# Tuning an antibody against an XRE family regulator

The target is an XRE family transcriptional regulator from Selenomonadaceae, or possibly one domain of it.

Target sequence: MSINIHLLRSCMTYNSLTEEDVRKAIGMDKATFSTRMKDGDFTISQIHKMMRYIPLALEDVCSIFFSDDWGEYK

The site spans helices and loops, mixing hydrophobic and charged side chains. The binder is an antibody Fv.

Starting design: VH: QVQLQQWGAGLLKPSETLSLTCGVYGETYRVLPWSWVRQPPGKRLEWIGEIDLFGFTDYHPSLKSRVTISLDMSKNQFSLNLTSVTAADTAVYFCARLVVVIKNSDNPWGQGTLVTVSS VL: DIQMTQSPSFVSASVGDRVTITCRASQGSDAFFAWYQQKPGKAPKLVIYAGKRLESGVPSRFSGSGSGTEFTLTISSLQPEDFATYYCQHDAIGPSFGQGTKLEIK

Folding the sequences together gives this model.
């Protein structure tokens, strides 16, 4: 499973959300969040919380969190 | 523009089950949850719980044992069931989307339903 | 969950007055903070969203400000239609609402 971190950041920016806004909303400490944003290894619970606070269309959810066909964003 | 319209019975006897339904009109495929909120007479708004597109629910701890929120994707509706009602459950009940990071057009409220639990 | 405390609980003011309502949150982020206006028998209406952004159709005499755990709603020149109860809300960690501030016009 791969998480499209670049698309995730783009969706945050589109909604005028900083990474700090999202980190606080999902209740994650700074070090853990920084690591997850690098390795993309969020838990299902953490992904669900991000979907709660980042206004995403269903297509964005699939493309960011559940796209097995996207190895690298071009 | 998203609009919410709600319906259900507004007069209940103690021990009955409150059942309300909210219809969602004009929705795009956003994954944000739908909430139920209530307001007892003269008191603050109370969040009851929410359900998202995937069926994940979250309930206020004080109500969790009595609350079920359900989603019917085919009808674009979500519902509230609150069991074993008492006079303390008398309130105006609203369906709403409570996500405040986005414009009002994506944060609709239903018209409200007064639910009275008579003794 | 986030504890929300509004002050004052009640304001009596005249048309043209400047009114300030304060809300303290136990934690949270500005992006998930909002103010609502509610008139009797009606659903709440969003006034300020995402901390300080004015909702479409809301008069410019309304403004939101704040940082950290303290937020304010200001009405710069009170009008008769502003008579209502105002609630703050924080959306994160399960939505929570302040207890309300009832604004009455003398």
């Amino acid at each position: 499973m791969s998480i499209n971190i670049h698309l995730l950041r783009s969706c945050m920016t589109y909604n005028s959300l900083t990474e700090e806004d999202v980190r606080k909303a999902i209740g994650m400490d700074k070090a853990t969040f920084s690591t997850r944003m690098k390795d993309g290894d969020f838990t299902i619970s953490q992904i669900h919380k991000m979907m709660r606070y980042i206004p995403l269309a269903l297509e964005d959810v699939c493309s960011i969190f559940f796209s097995d066909d996207w190895g690298e964003y071009k | 523009q998203v609009q919410l319209q709600q319906w259900g019975a507004g007069l209940l006897k103690p021990s009955e089950t409150l059942s309300l339904t909210c219809g969602v009109y004009g929705e795009t495929y956003r994954v944000l949850p739908w909430s139920w909120v209530r307001q007892p007479p003269g008191k603050r708004l109370e969040w009851i719980g929410e359900i998202d597109l995937f069926g994940f629910t979250d309930y206020h701890p004080s109500l969790k044992s009595r609350v079920t929120i359900s989603l019917d994707m085919s009808k674009n509706q979500f519902s509230l069931n609150l069991t074993s009602v008492t006079a303390a459950d008398t309130a105006v009940y609203f369906c709403a989307r409570l996500v405040v990071v986005i414009k009002n057009s994506d944060n609709p409220w239903g018209q409200g339903t007064l639910v009275t639990v008579s003794s | 969950d986030i504890q929300m405390t509004q002050s004052p609980s009640f304001v009596s003011a005249s048309v043209g007055d400047r009114v300030t309502i304060t809300c303290r949150a136990s934690q949270g982020s500005d992006a998930f903070f909002a103010w609502y206006q509610q008139k009797p028998g009606k659903a709440p209406k969003l006034v300020i969203y995402a901390g300080k952004r004015l909702e479409s159709g809301v008069p410019s005499r309304f403004s939101g400000s704040g940082s950290g755990t303290e937020f304010t709603l200001t009405i710069s020149s009170l009008q008769p239609e502003d008579f209502a109860t105002y609630y703050c809300q924080h959306d994160a960690i399960g939505p929570s609402f302040g207890q309300g501030t009832k604004l009455e016009i003398k």

Antibody residues carry H: (heavy) or L: (light), target residues have no prefix, and numbering is sequential along each chain. All structures and binding effects here come from computation, not measurement.

## Trial 1: H:E50D, L:S29D, L:P95W

H:Glu50 forms a salt bridge with Arg52, which L:Pro95 grazes. L:Ser29 hydrogen-bonds to Asp21 and touches Lys24. Predicted affinity falls sharply. No reliable pose emerges to explain why, so the start remains the working design.

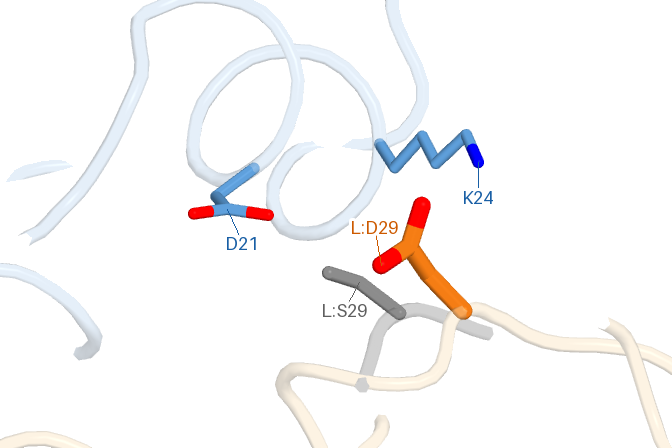
L:S29D overlaid on the earlier pose near Asp21 and Lys24, with the old side chain gray, the new orange and target residues blue. Here and below, any dashes link polar atoms that lie close in one sampled model; the description keeps to bonds found in a majority of the models.

## Trial 2: H:R30T, H:F56Y, L:A92I

H:Arg30 brushes Pro55 and Leu56, H:Phe56 rests on His48, and L:Ala92 meets Ala25 and Tyr53. The combination is expected to enhance affinity and becomes the working design.

H:Thr30 settles against Pro55, H:Tyr56 keeps His48, and L:Ile92 covers Lys24 and Ala25. Hydrogen bonds appear between the L:Gly28 backbone and Lys24, and between L:Asp91 and Tyr53. A snugger fit may explain the gain, though no substitution can be singled out.

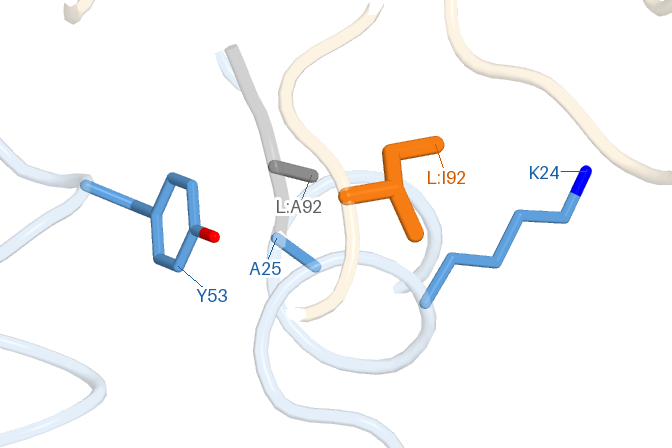
L:A92I beside Lys24, Ala25 and Tyr53.

## Trial 3: H:L32F, H:E50T, L:F32P

H:Leu32 and H:Glu50 engage Arg52, while L:Phe32 lies across Leu17, Asp21, Ala25 and Tyr53. These substitutions are expected to hurt badly. The pose is uncertain, but losing that broad aromatic contact is a plausible cause.

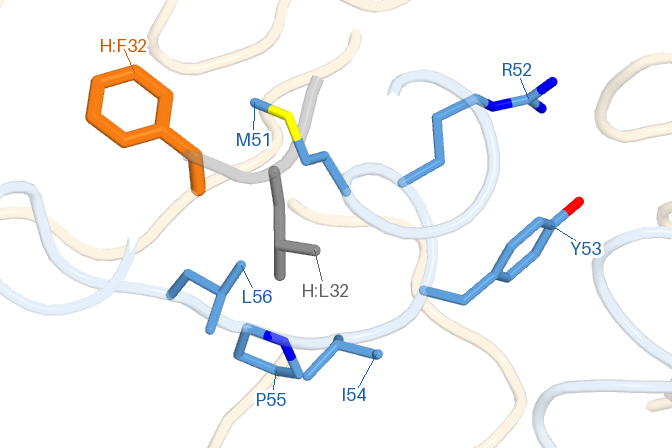
H:L32F with the target stretch from Met51 to Leu56.

## Trial 4: L:G94S

The L:Gly94 backbone hydrogen-bonds to Tyr53. Predicted affinity holds about level, and glycine stays. Serine only skims Tyr53, but new contacts, including a salt bridge from H:Asp58 to Lys49, may compensate.

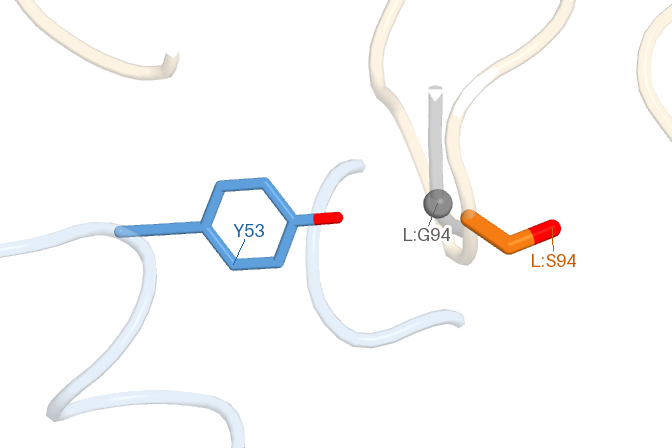
L:G94S beside Tyr53.

## Trial 5: H:Y29W, H:I102S, L:F32Q

H:Tyr29 lightly touches Leu56 through Leu58, H:Ile102 grazes Asn15, and L:Phe32 spans Leu17, Asp21, Ala25 and Tyr53. The result is a steep fall in predicted affinity.

The new heavy-chain residues make little contact. L:Gln32 keeps only Ala25, and neighboring hydrogen bonds to Asp21 and Lys24 vanish, suggesting that the ring supports this whole patch.

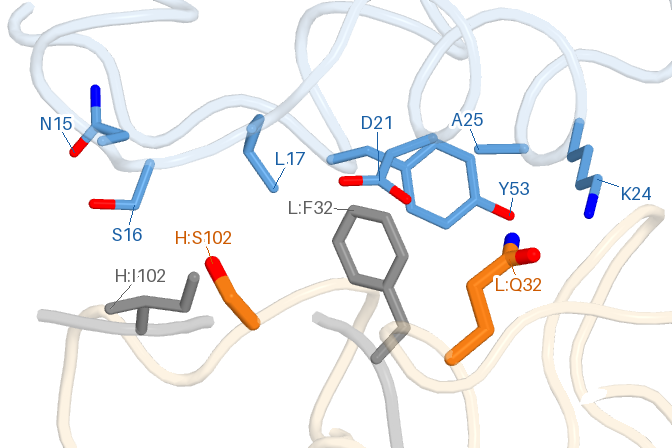
L:F32Q and H:I102S with Asn15, Leu17, Asp21, Ala25 and Tyr53.

## Trial 6: H:D52S

H:Asp52 hydrogen-bonds to His48. The substitution is expected to make little difference and is not kept. Serine makes no lasting target contact, so that bond seems dispensable.

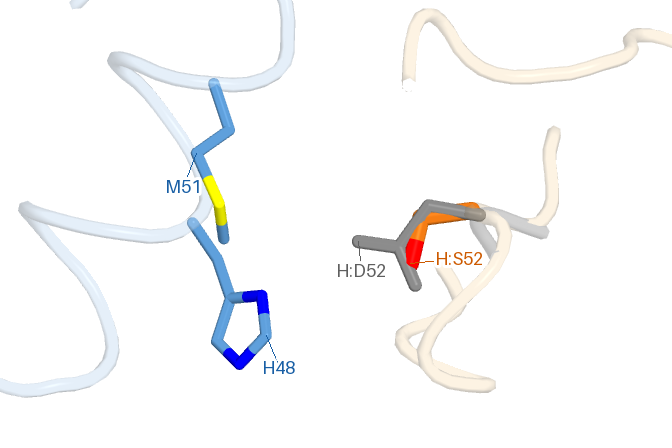
H:D52S near His48 and Met51.

## Trial 7: H:Y56L, L:G28R, L:G94T

H:Tyr56 leans on His48, while the backbones of L:Gly28 and L:Gly94 bond to Lys24 and Tyr53, respectively. The set is expected to reduce affinity greatly. H:Leu56 still reaches His48, but both backbone bonds disappear, perhaps because the new side chains reshape the light-chain loops.

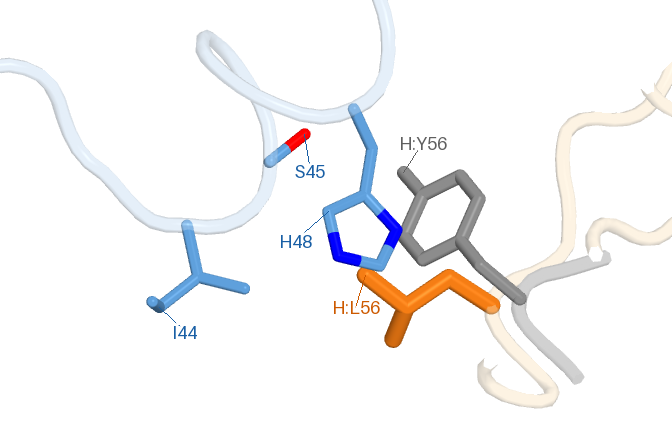
H:Y56L with Ile44, Ser45 and His48.

## Trial 8: H:E50K, H:V99I, L:G94L

H:Glu50 pairs with Arg52, H:Val99 brushes it, and L:Gly94 bonds to Tyr53. Predicted affinity hardly moves, and the working design stands.

Arg52 loses its salt bridges to H:Glu50 and L:Asp91 but gains one to H:Asp58, while H:Ile99 and H:Leu32 press against Tyr53. These gains may offset the charge reversal.

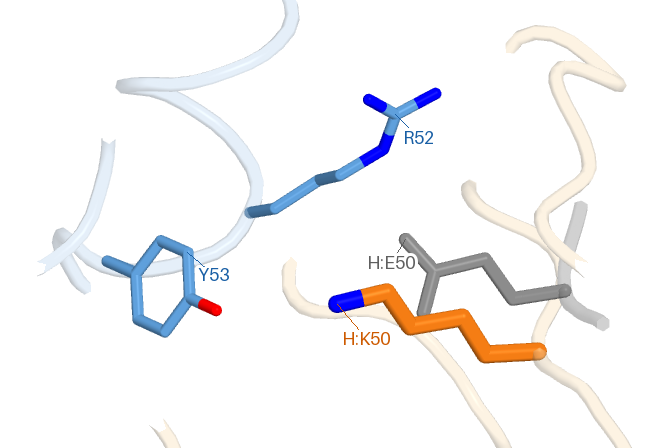
H:E50K near Arg52 and Tyr53.

## Trial 9: H:V31T, L:F32N, L:D91Y

H:Val31 touches Leu58 and Val61 and shares a backbone hydrogen bond with Leu56. L:Phe32 covers its patch around Ala25, and L:Asp91 engages Arg52 and Tyr53. Predicted affinity falls a long way.

H:Thr31 adds hydrogen bonds to the target backbone but leaves Leu58 and Val61. L:Asn32 holds only Tyr53, and L:Tyr91 disengages. The new polar bonds apparently cannot replace the lost packing and salt bridge.

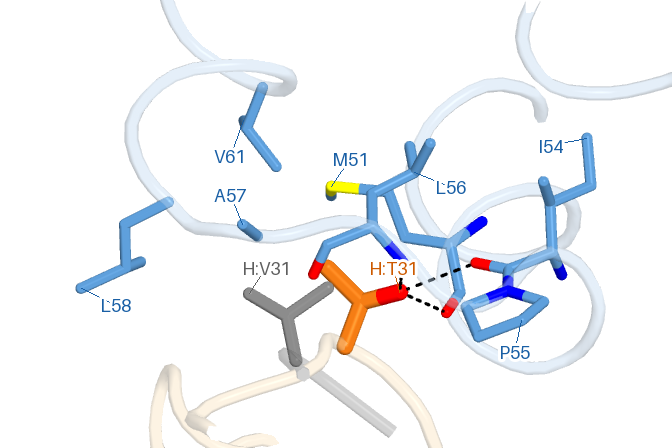
H:V31T among Met51, Ile54, Leu56, Leu58 and Val61.

## Trial 10: H:Y29K, H:D52N, L:I93L

H:Tyr29 skims Leu56 through Leu58, and H:Asp52 bonds to His48. L:Ile93 touches Gly27 and bonds through its backbone to Ala25 and Tyr53. Predicted affinity rises, and all three substitutions carry forward.

H:Lys29 remains peripheral, while H:Asn52 and L:Leu93 preserve the hydrogen bonds. Such similar contacts leave the gain unexplained.

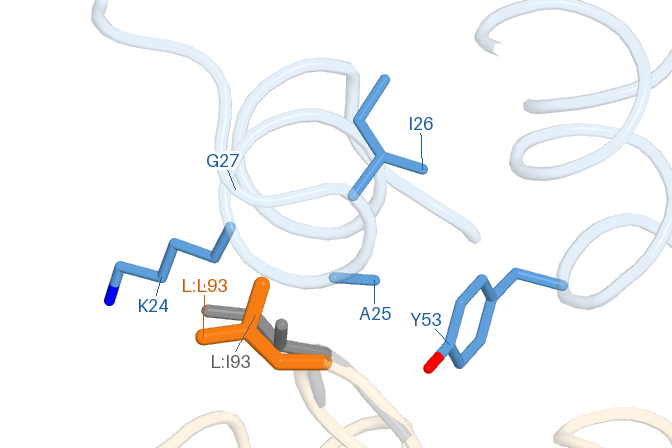
L:I93L near Ala25, Ile26, Gly27 and Tyr53.

## Trial 11: H:I102P

H:Ile102 now sits against Asn15 and Ser16. Proline is expected to help and joins the working design. It contacts Ser16 and Leu17, while neighboring H:Lys103 gains a hydrogen bond to the Tyr14 backbone. Proline restricts backbone motion, so it may hold this loop in a suitable shape.

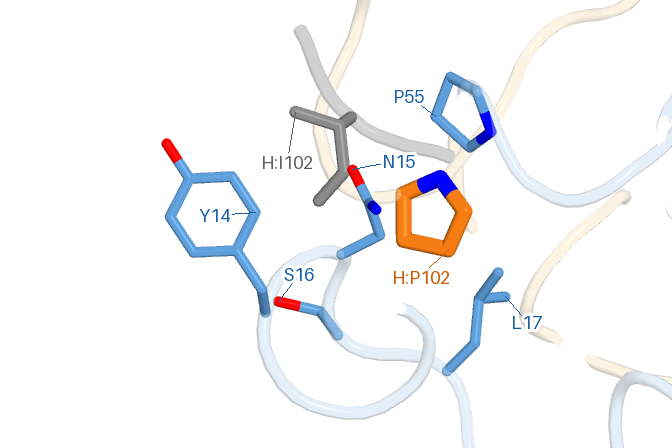
H:I102P with Tyr14 through Leu17, and Pro55.

## Trial 12: H:L32H, L:A31R, L:P95D

H:Leu32 contacts Arg52 and Pro55, L:Ala31 meets Asp21, and L:Pro95 just reaches Arg52. Together, the changes are expected to hurt severely.

H:His32 bonds to the Arg52 backbone, and salt bridges link L:Arg31 to Asp21 and L:Asp95 to Arg52. However, L:Phe32 loses Asp21 and L:Gly28 loses Lys24. Crowding and the cost of stripping water from charges may outweigh the new bonds.

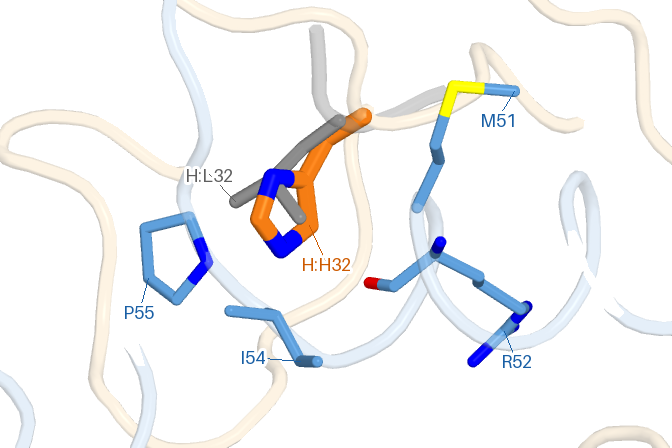
H:L32H with Met51, Arg52, Ile54 and Pro55.

## Trial 13: L:A31F

L:Ala31 rests against Asp21. With phenylalanine there, predicted affinity falls sharply. The ring adds contacts with Ser16 and Leu17, but across the interface H:Thr30 loses Pro55, and H:Val31 loses Met51 and its backbone bond to Leu56. The bulk may tilt the antibody away from those contacts.

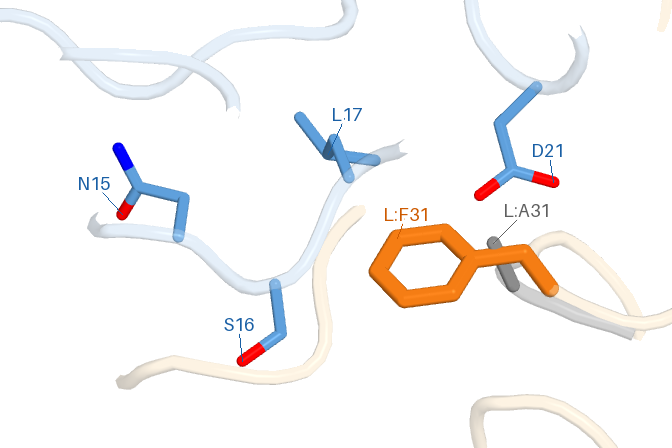
L:A31F near Asn15, Ser16, Leu17 and Asp21.

## Trial 14: H:T30I, H:V101F, L:L93R

H:Thr30 and H:Val101 both touch Pro55, and L:Leu93 lies against Ile26 and Gly27. This trio is expected to reduce affinity. H:Phe101 adds Tyr53, but H:Ile30 leaves Pro55 and L:Arg93 gives up Ile26, a hydrophobic neighbor that probably suits leucine better.

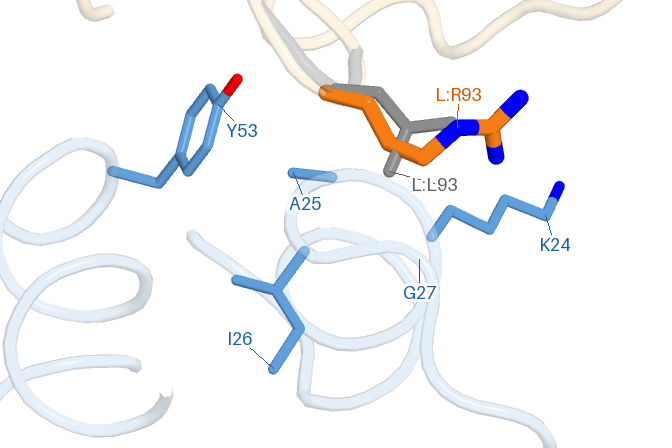
L:L93R with Lys24 through Gly27, and Tyr53.

## Trial 15: H:L32W, L:D91Y, L:L93Q

H:Leu32 meets Arg52 and Pro55, L:Asp91 bonds to Arg52 and Tyr53, and L:Leu93 covers Ile26 and Gly27. Predicted affinity falls.

H:Trp32 adds Ile54 and a bond to the Arg52 backbone. L:Tyr91 stays in contact but cannot form the salt bridge, L:Gln93 loses Ile26, and H:Lys103 releases Tyr14. Any of these losses could contribute.

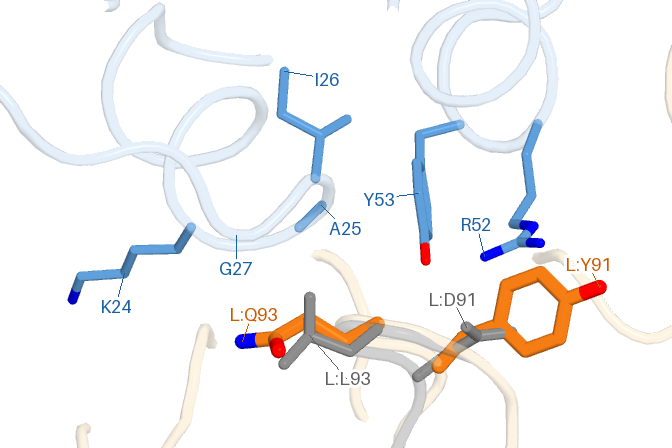
L:L93Q and L:D91Y with Ile26, Gly27, Arg52 and Tyr53.

## Trial 16: H:T30I, H:V101K, H:P102S

H:Thr30 and H:Val101 rest on Pro55, and H:Pro102 on Ser16 and Leu17. Replacing them is expected to hurt.

H:Ile30 retains Pro55, while H:Lys101 turns to Ser16 and Leu17, and H:Ser102 to Pro55. The bond from H:Lys103 to Tyr14 disappears, consistent with a loop that rearranges without its proline.

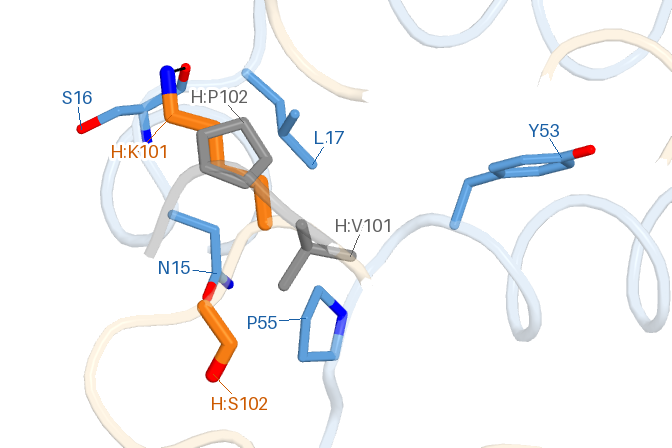
H:V101K and H:P102S near Ser16, Leu17 and Pro55.

## What this target wants

The best design comes from trial 11 and carries H:Y29K, H:R30T, H:D52N, H:F56Y, H:I102P, L:A92I and L:I93L. Its predicted affinity is far above the start's, and its interface is modelled with confidence.

Final design: VH: QVQLQQWGAGLLKPSETLSLTCGVYGETKTVLPWSWVRQPPGKRLEWIGEINLFGYTDYHPSLKSRVTISLDMSKNQFSLNLTSVTAADTAVYFCARLVVVPKNSDNPWGQGTLVTVSS VL: DIQMTQSPSFVSASVGDRVTITCRASQGSDAFFAWYQQKPGKAPKLVIYAGKRLESGVPSRFSGSGSGTEFTLTISSLQPEDFATYYCQHDILGPSFGQGTKLEIK

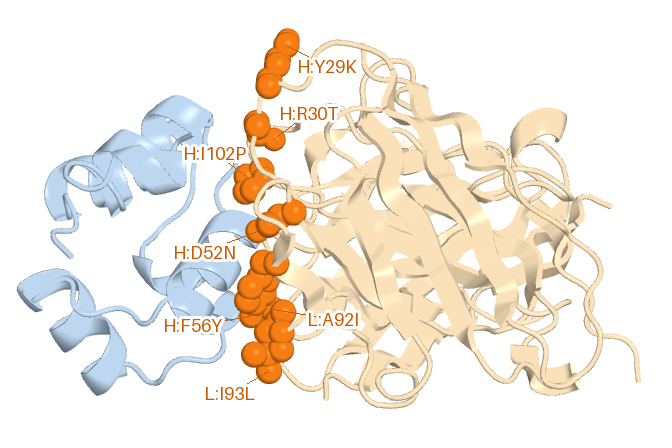
The final complex, with the target pale blue, the binder pale orange and substituted side chains as orange spheres.

The predictions favor hydrophobic packing from both chains. H:Val31 and H:Phe54 cover Met51, Leu58 and Val61, while aromatic L:Phe32 spans Leu17, Asp21, Ala25 and Tyr53, and aliphatic L:Ile92 and L:Leu93 line Lys24 through Gly27. Acidic L:Asp91 and H:Glu50 pair with Arg52, although H:Glu50 appears replaceable when other contacts compensate.

The cleanest evidence, from single substitutions, favors proline at H:102 and small alanine over phenylalanine at L:31, while H:52 and L:94 tolerate serine. Every variant lacking L:Phe32 or L:Asp91 fares worse, though always alongside other changes. The predictions therefore favor keeping both, avoiding bulk at L:31, and resisting extra polar bonds that come at the expense of existing packing.